Student: The site on the toxin HicA mixes arginines and histidines with hydrophobic side chains. How does a small helical binder suit a surface that is both polar and greasy?

The target is: MNRLPALNAKKLAGILKKLGFEPVRQRGSHIFFRHLDGRTTIVPFHAGESIDRSLVRQIIREIGSTPEEFSKYL

The starting minibinder is: EEGRLLTPEEERRARAAFRRLAEGAGGAARRKARRFARRPPRTPRDLFRVLASFQGEVSGELLFDALDKLGDPMIDAYLHWKARQ

Predicted starting complex, target first:
């Protein structure tokens, strides 16, 4: 997998849940996700918009995943 | 644009963010948060650098509470700034 597709927040949240993250709080347009092992990340939920690819890559890094691992859940 | 001065409202929100960090943090992190609550960074870039420096020093939950004080547009700006680092 040479690059990640554009993702909306709903699809990204679905993948995070498959990876063991749960949404635990929402503040405005931002949802805080947490894994039982203490990893966290923040996902912007702006209706009808794809999340910028650089932000998706940063979230992948924050959760300790890789683009290759993450893409298996696409 | 991240080098512009914070507006008075943004400065007020930055102070609130650091006060929240100080309320929930301990030790050196609390002292750092109190210092920035008194004299917050003057630009979004410096604000984001300082806030990011708390990662690993405070819980993710506490950092999110502090970011929430900034309001949605500034949270978006922080996340995009961080993604470029």

Tutor: Comparing variants gives us clues. Every structure and outcome here comes from a computational prediction, and nothing is measured.

Student: If F64I/D72R were built, would it beat the starting design?

Tutor: Probably not; it is predicted to fall far short. The binder's Phe64 normally lies against the target's Arg25, Arg27, His30, Phe32 and Ile42, while its Asp72 hydrogen-bonds to target Ser29 and His30. The variant cannot be placed reliably, and neither edit can be blamed alone.

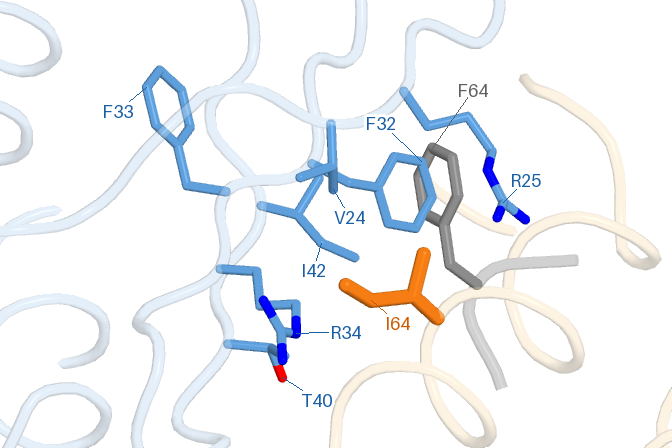
F64I near target Arg25, Phe32 and Ile42, with the old side chain gray, the new one orange and target residues blue. Only one of the repeated predictions is pictured each time, with dashes for its possible hydrogen bonds; some don't hold up in repeat predictions, and the text doesn't count them.

Student: Would F64H/D76L bind more weakly or more strongly?

Tutor: More weakly, by prediction. Histidine hydrogen-bonds to target Arg25 but leaves Arg27 and His30. Leucine gives up the aspartate's hydrogen bonds to target His30 and His46, and only grazes Pro44.

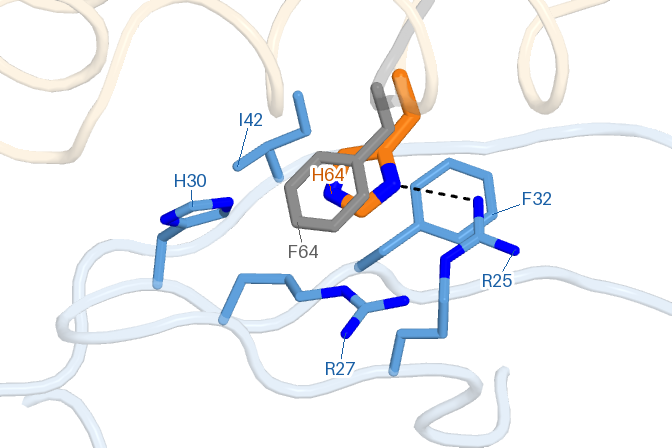
F64H beside target Arg25, Arg27, His30 and Phe32.

Student: True or false: D65W/D76N weakens binding.

Tutor: False; predicted binding is about equal. Tryptophan rests on target Arg25, replacing salt bridges to Arg25 and Arg27. Asparagine touches target His30 without the former hydrogen bonds. The contacts don't explain why these losses are tolerated.

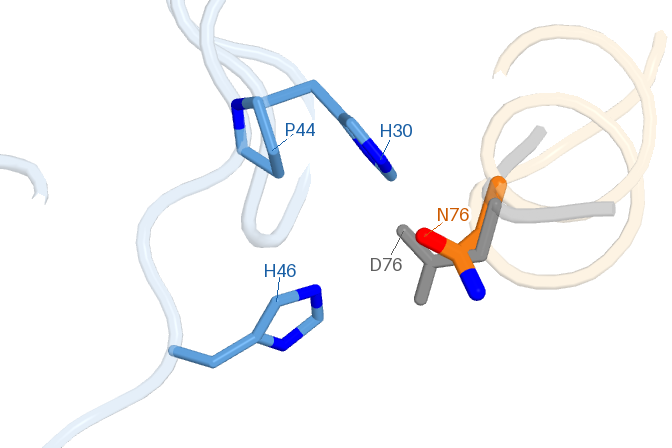
D76N near target His30, Pro44 and His46.

Student: Would D76K/L79V bind any differently?

Tutor: Yes, far more weakly in the prediction. Lysine loses the hydrogen bonds to the target histidines, while valine keeps leucine's contact with target Ile42 and adds Leu55. The binder's Phe64 also shifts off target Arg27 and His30, suggesting a wider disturbance.

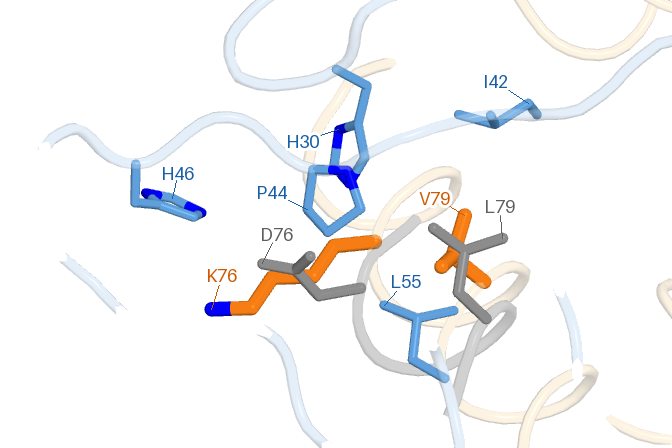
L79V and D76K among target His30, Ile42, His46 and Leu55.

Student: Would E61R/L67S outperform the start?

Tutor: Probably not; expect much weaker binding. The binder's Glu61 forms a salt bridge with target Arg34, whereas arginine puts positive charge beside target Arg25, plausibly repelling it. Serine also loses leucine's faint touch on target Ileu42.

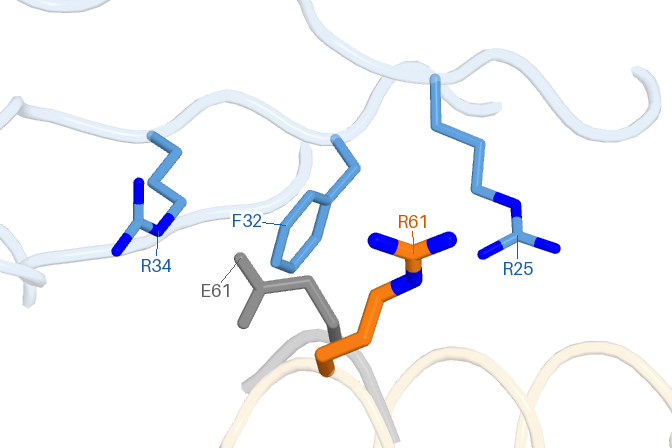
E61R facing target Arg25, Phe32 and Arg34.

Student: Is binding weaker or stronger with D72A alone?

Tutor: Weaker, as modelled. Aspartate fits against the target loop at Gly28 and Ser29, hydrogen-bonding to Ser29, including its backbone, and to His30. Alanine merely brushes His30, so this step suggests that the polar fit matters.

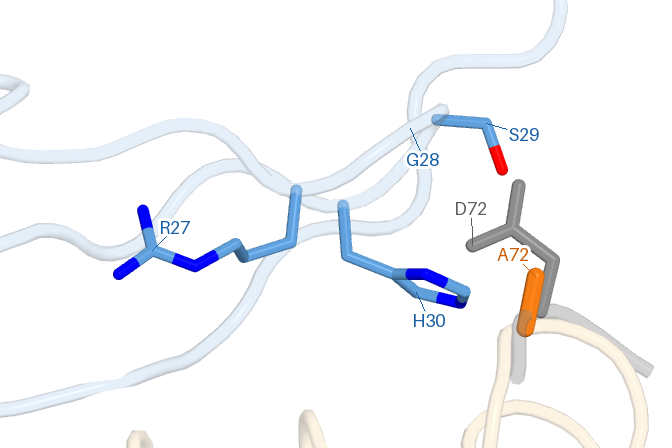
D72A beside target Gly28, Ser29 and His30.

Student: True or false: with K82L, the binder holds less well.

Tutor: False; it is expected to bind about as well. A salt bridge to target Glu62 becomes glancing contact with Gln58 and Glu62, so that bridge seems dispensable.

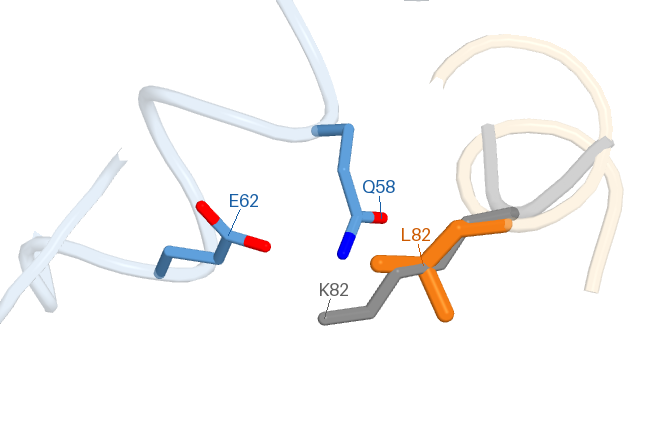
K82L near target Gln58 and Glu62.

Student: Would D72Q/D76G change binding?

Tutor: Yes, it is predicted to be much weaker. Glutamine still hydrogen-bonds to target Ser29 and His30 but misses the Ser29 backbone. Glycine has no side chain to link the target histidines.

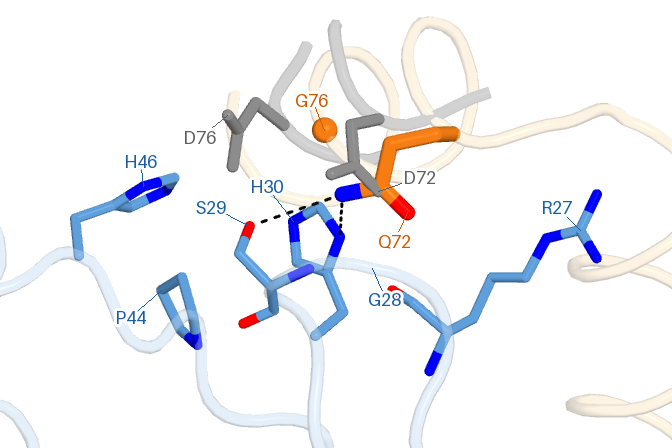
D72Q and D76G near target Ser29, His30 and His46.

Student: Would D72Q/D76H beat the best design so far?

Tutor: Probably not; its computed binding falls far below that of the start, which still leads. Glutamine again misses the target backbone, and the new histidine hardly meets target His30 and His46.

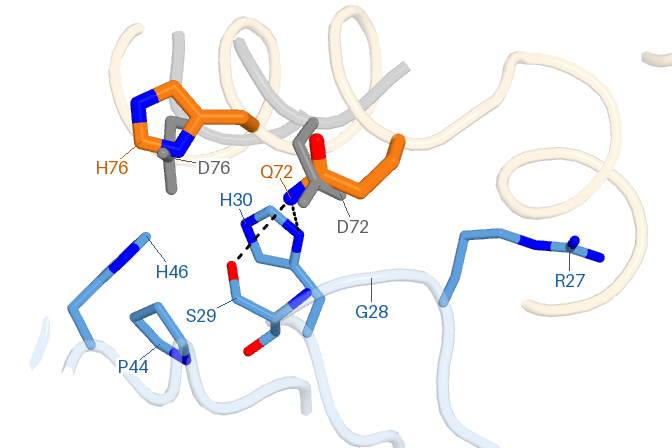
D72Q and D76H near target Ser29, His30 and His46.

Student: Does F36Y/D68E weaken or strengthen binding?

Tutor: It strengthens predicted binding, and both edits carry forward. Aspartate pairs with target Arg27 alone, while the longer glutamate reaches Arg25 too. Binder position 36 makes no lasting target contact with either ring, but this step cannot separate the two edits.

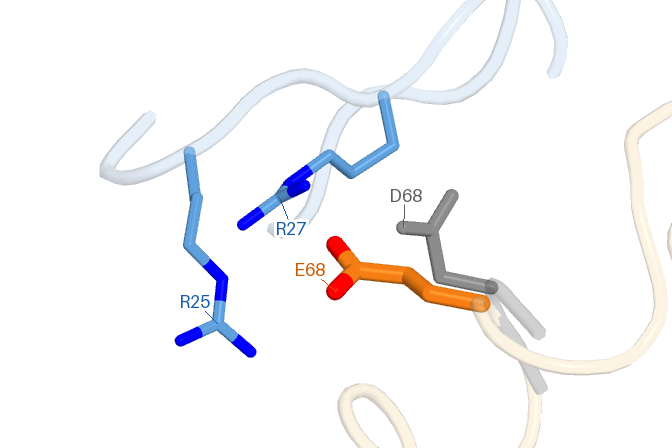
D68E beside target Arg25 and Arg27.

Student: True or false: adding R20H/I75F makes that design bind less well.

Tutor: False; predicted binding improves, and both edits stay. Isoleucine touches only target His30, while phenylalanine spans His30 and Ile42, perhaps covering the hydrophobic surface better. The binder's Phe64 gains target Ile31, though its Glu61 loses a backbone hydrogen bond with target Arg25. Binder position 20 has no stable target contact before or after, and its share is unknown.

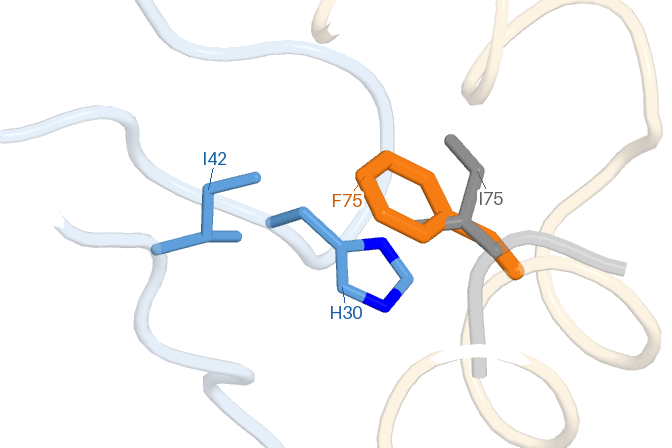
I75F beside target His30 and Ile42.

Student: Would D76H alone make any difference now?

Tutor: Yes, modelled binding is weaker. Histidine lies against target Pro44 and His46, but the aspartate's hydrogen bonds to His30 and His46 disappear.

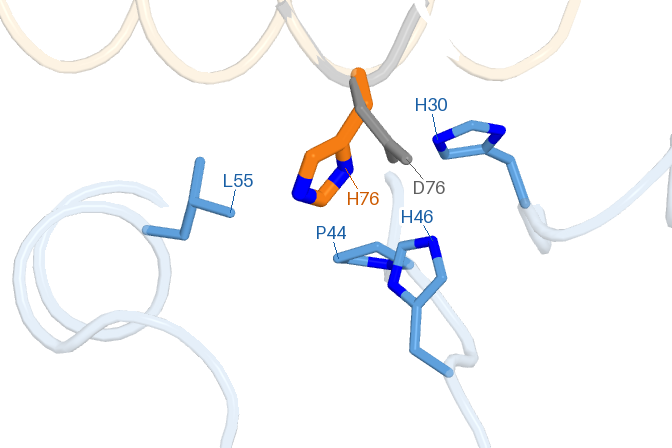
D76H among target His30, Pro44 and His46.

Student: If D76Y were built, would it beat the best design so far?

Tutor: Probably not; it is predicted to trail badly. Tyrosine touches target Pro44, His46 and Leu55, yet forfeits the same hydrogen bonds. Extra bulk seems a poor substitute for a compact polar group here.

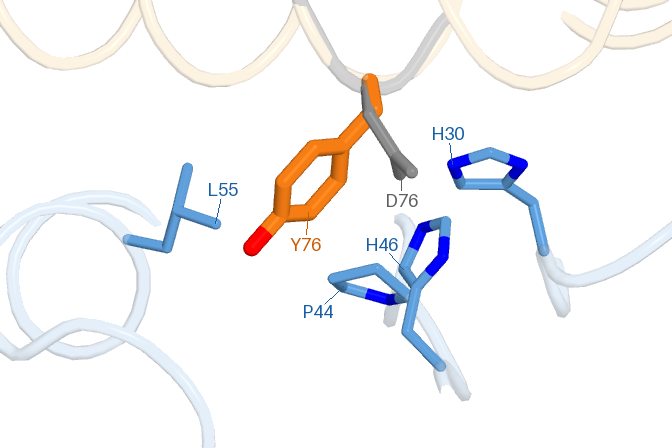
D76Y among target His30, Pro44, His46 and Leu55.

Student: Would E61D/D72Y be weaker or stronger?

Tutor: Far weaker, by prediction. One edit shortens the acid that reaches target Arg34, and the other puts a large ring where aspartate bonds to target Ser29. No trustworthy arrangement emerges, so the new contacts are unknown.

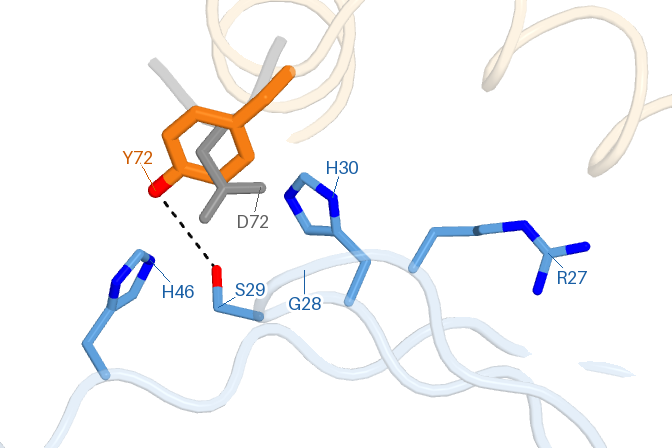
D72Y near target Gly28, Ser29 and His30.

Student: True or false: F64V/H80V reduces binding.

Tutor: True, and the predicted loss is large. The edits remove the ring spread over the target's strands and the histidine touching target Asp52. The modelled complex is too uncertain to show what the valines do.

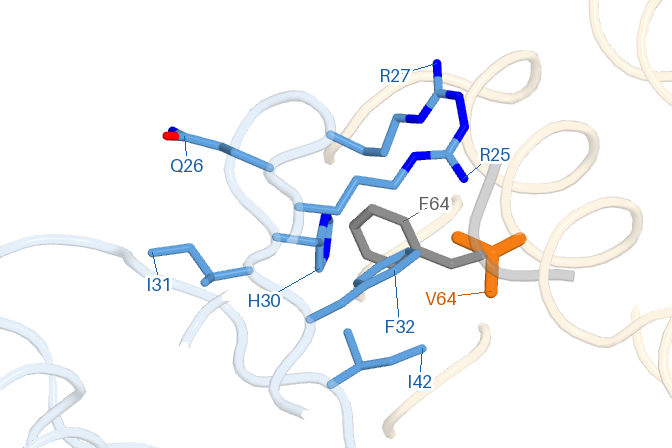
F64V near target Arg25, Arg27, Phe32 and Ile42.

Student: Would F64V by itself alter binding?

Tutor: Yes, it is enough to weaken predicted binding greatly. Valine retains target Arg27, Phe32 and Ile42 but loses Arg25, Gln26, His30 and Ile31. Hydrophobicity apparently isn't sufficient without the ring's breadth.

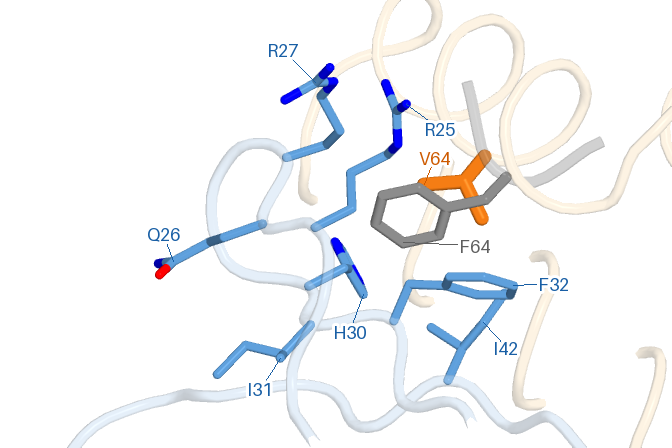
F64V among target Arg25, Gln26, His30, Ile31 and Phe32.

Student: Would D65F/F75L outdo the best design so far?

Tutor: Probably not; expect far weaker binding. Phenylalanine touches target Arg25 but cannot keep the salt bridges to Arg25 and Arg27. Leucine holds target His30 and loses Ile42. Either edit, or both, could be responsible.

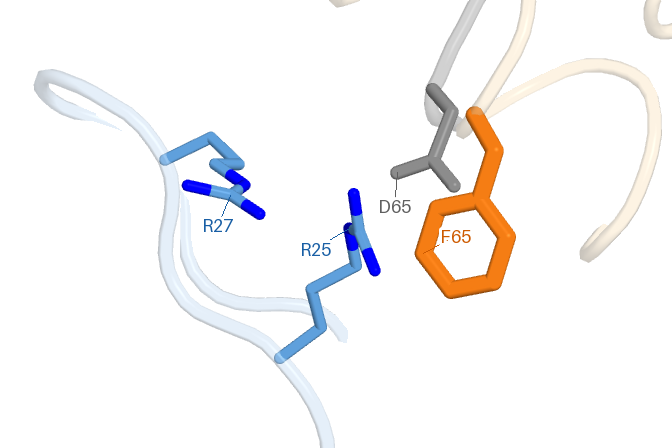
D65F beside target Arg25 and Arg27.

Student: Would E68S bind more weakly or more strongly?

Tutor: More strongly, the prediction says, so serine stays. In the design it replaces, the glutamate only rests against target Arg27, without its earlier salt bridges, and serine keeps that contact. The binder's Ala83 gains target Gln58, but the contacts don't clearly explain the improvement.

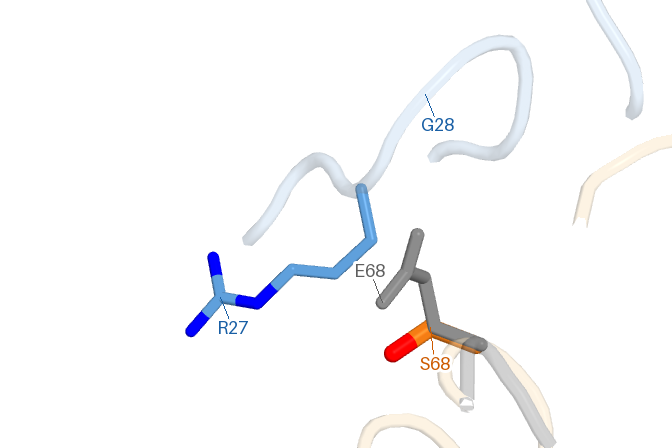
E68S beside target Arg27 and Gly28.

Student: Which design is best overall?

Tutor: The one carrying R20H/F36Y/D68S/I75F relative to the start. It is predicted to bind far better, with a confidently modelled interface.

Its sequence is: EEGRLLTPEEERRARAAFRHLAEGAGGAARRKARRYARRPPRTPRDLFRVLASFQGEVSGELLFDALSKLGDPMFDAYLHWKARQ

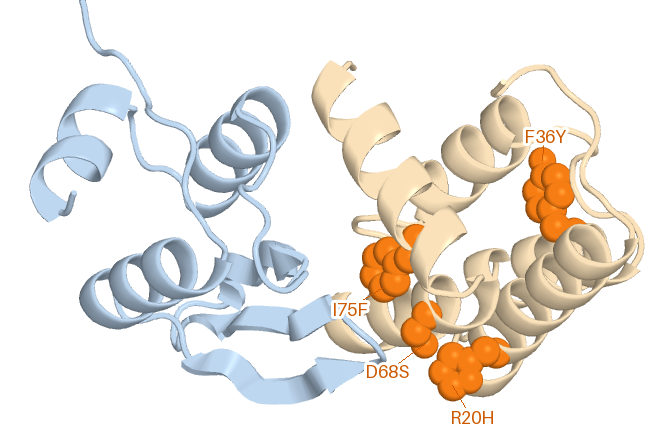
The final complex, with the target pale blue, the binder pale orange and side chains that differ from the start as orange spheres.

Student: So what does this target want from a binder?

Tutor: The predictions favor a broad hydrophobic ring at binder position 64, across the target's strands, and short acids at 72 and 76, for target Ser29 and the nearby histidines. Single edits support all three, although asparagine at 76 is tolerated in one pairing.

Paired edits more tentatively favor the binder's Phe75 and Leu79 against target Ile42, and its Glu61 near the target arginines. The binder's Asp65 supplies salt bridges but may be replaceable. At binder position 68, serine does better than glutamate, and 82 need not be charged.

The choices to avoid in the binder are small branched residues at 64, alanine or bulky groups at 72, rings at 76, and probably positive charge facing the target's arginines and histidines.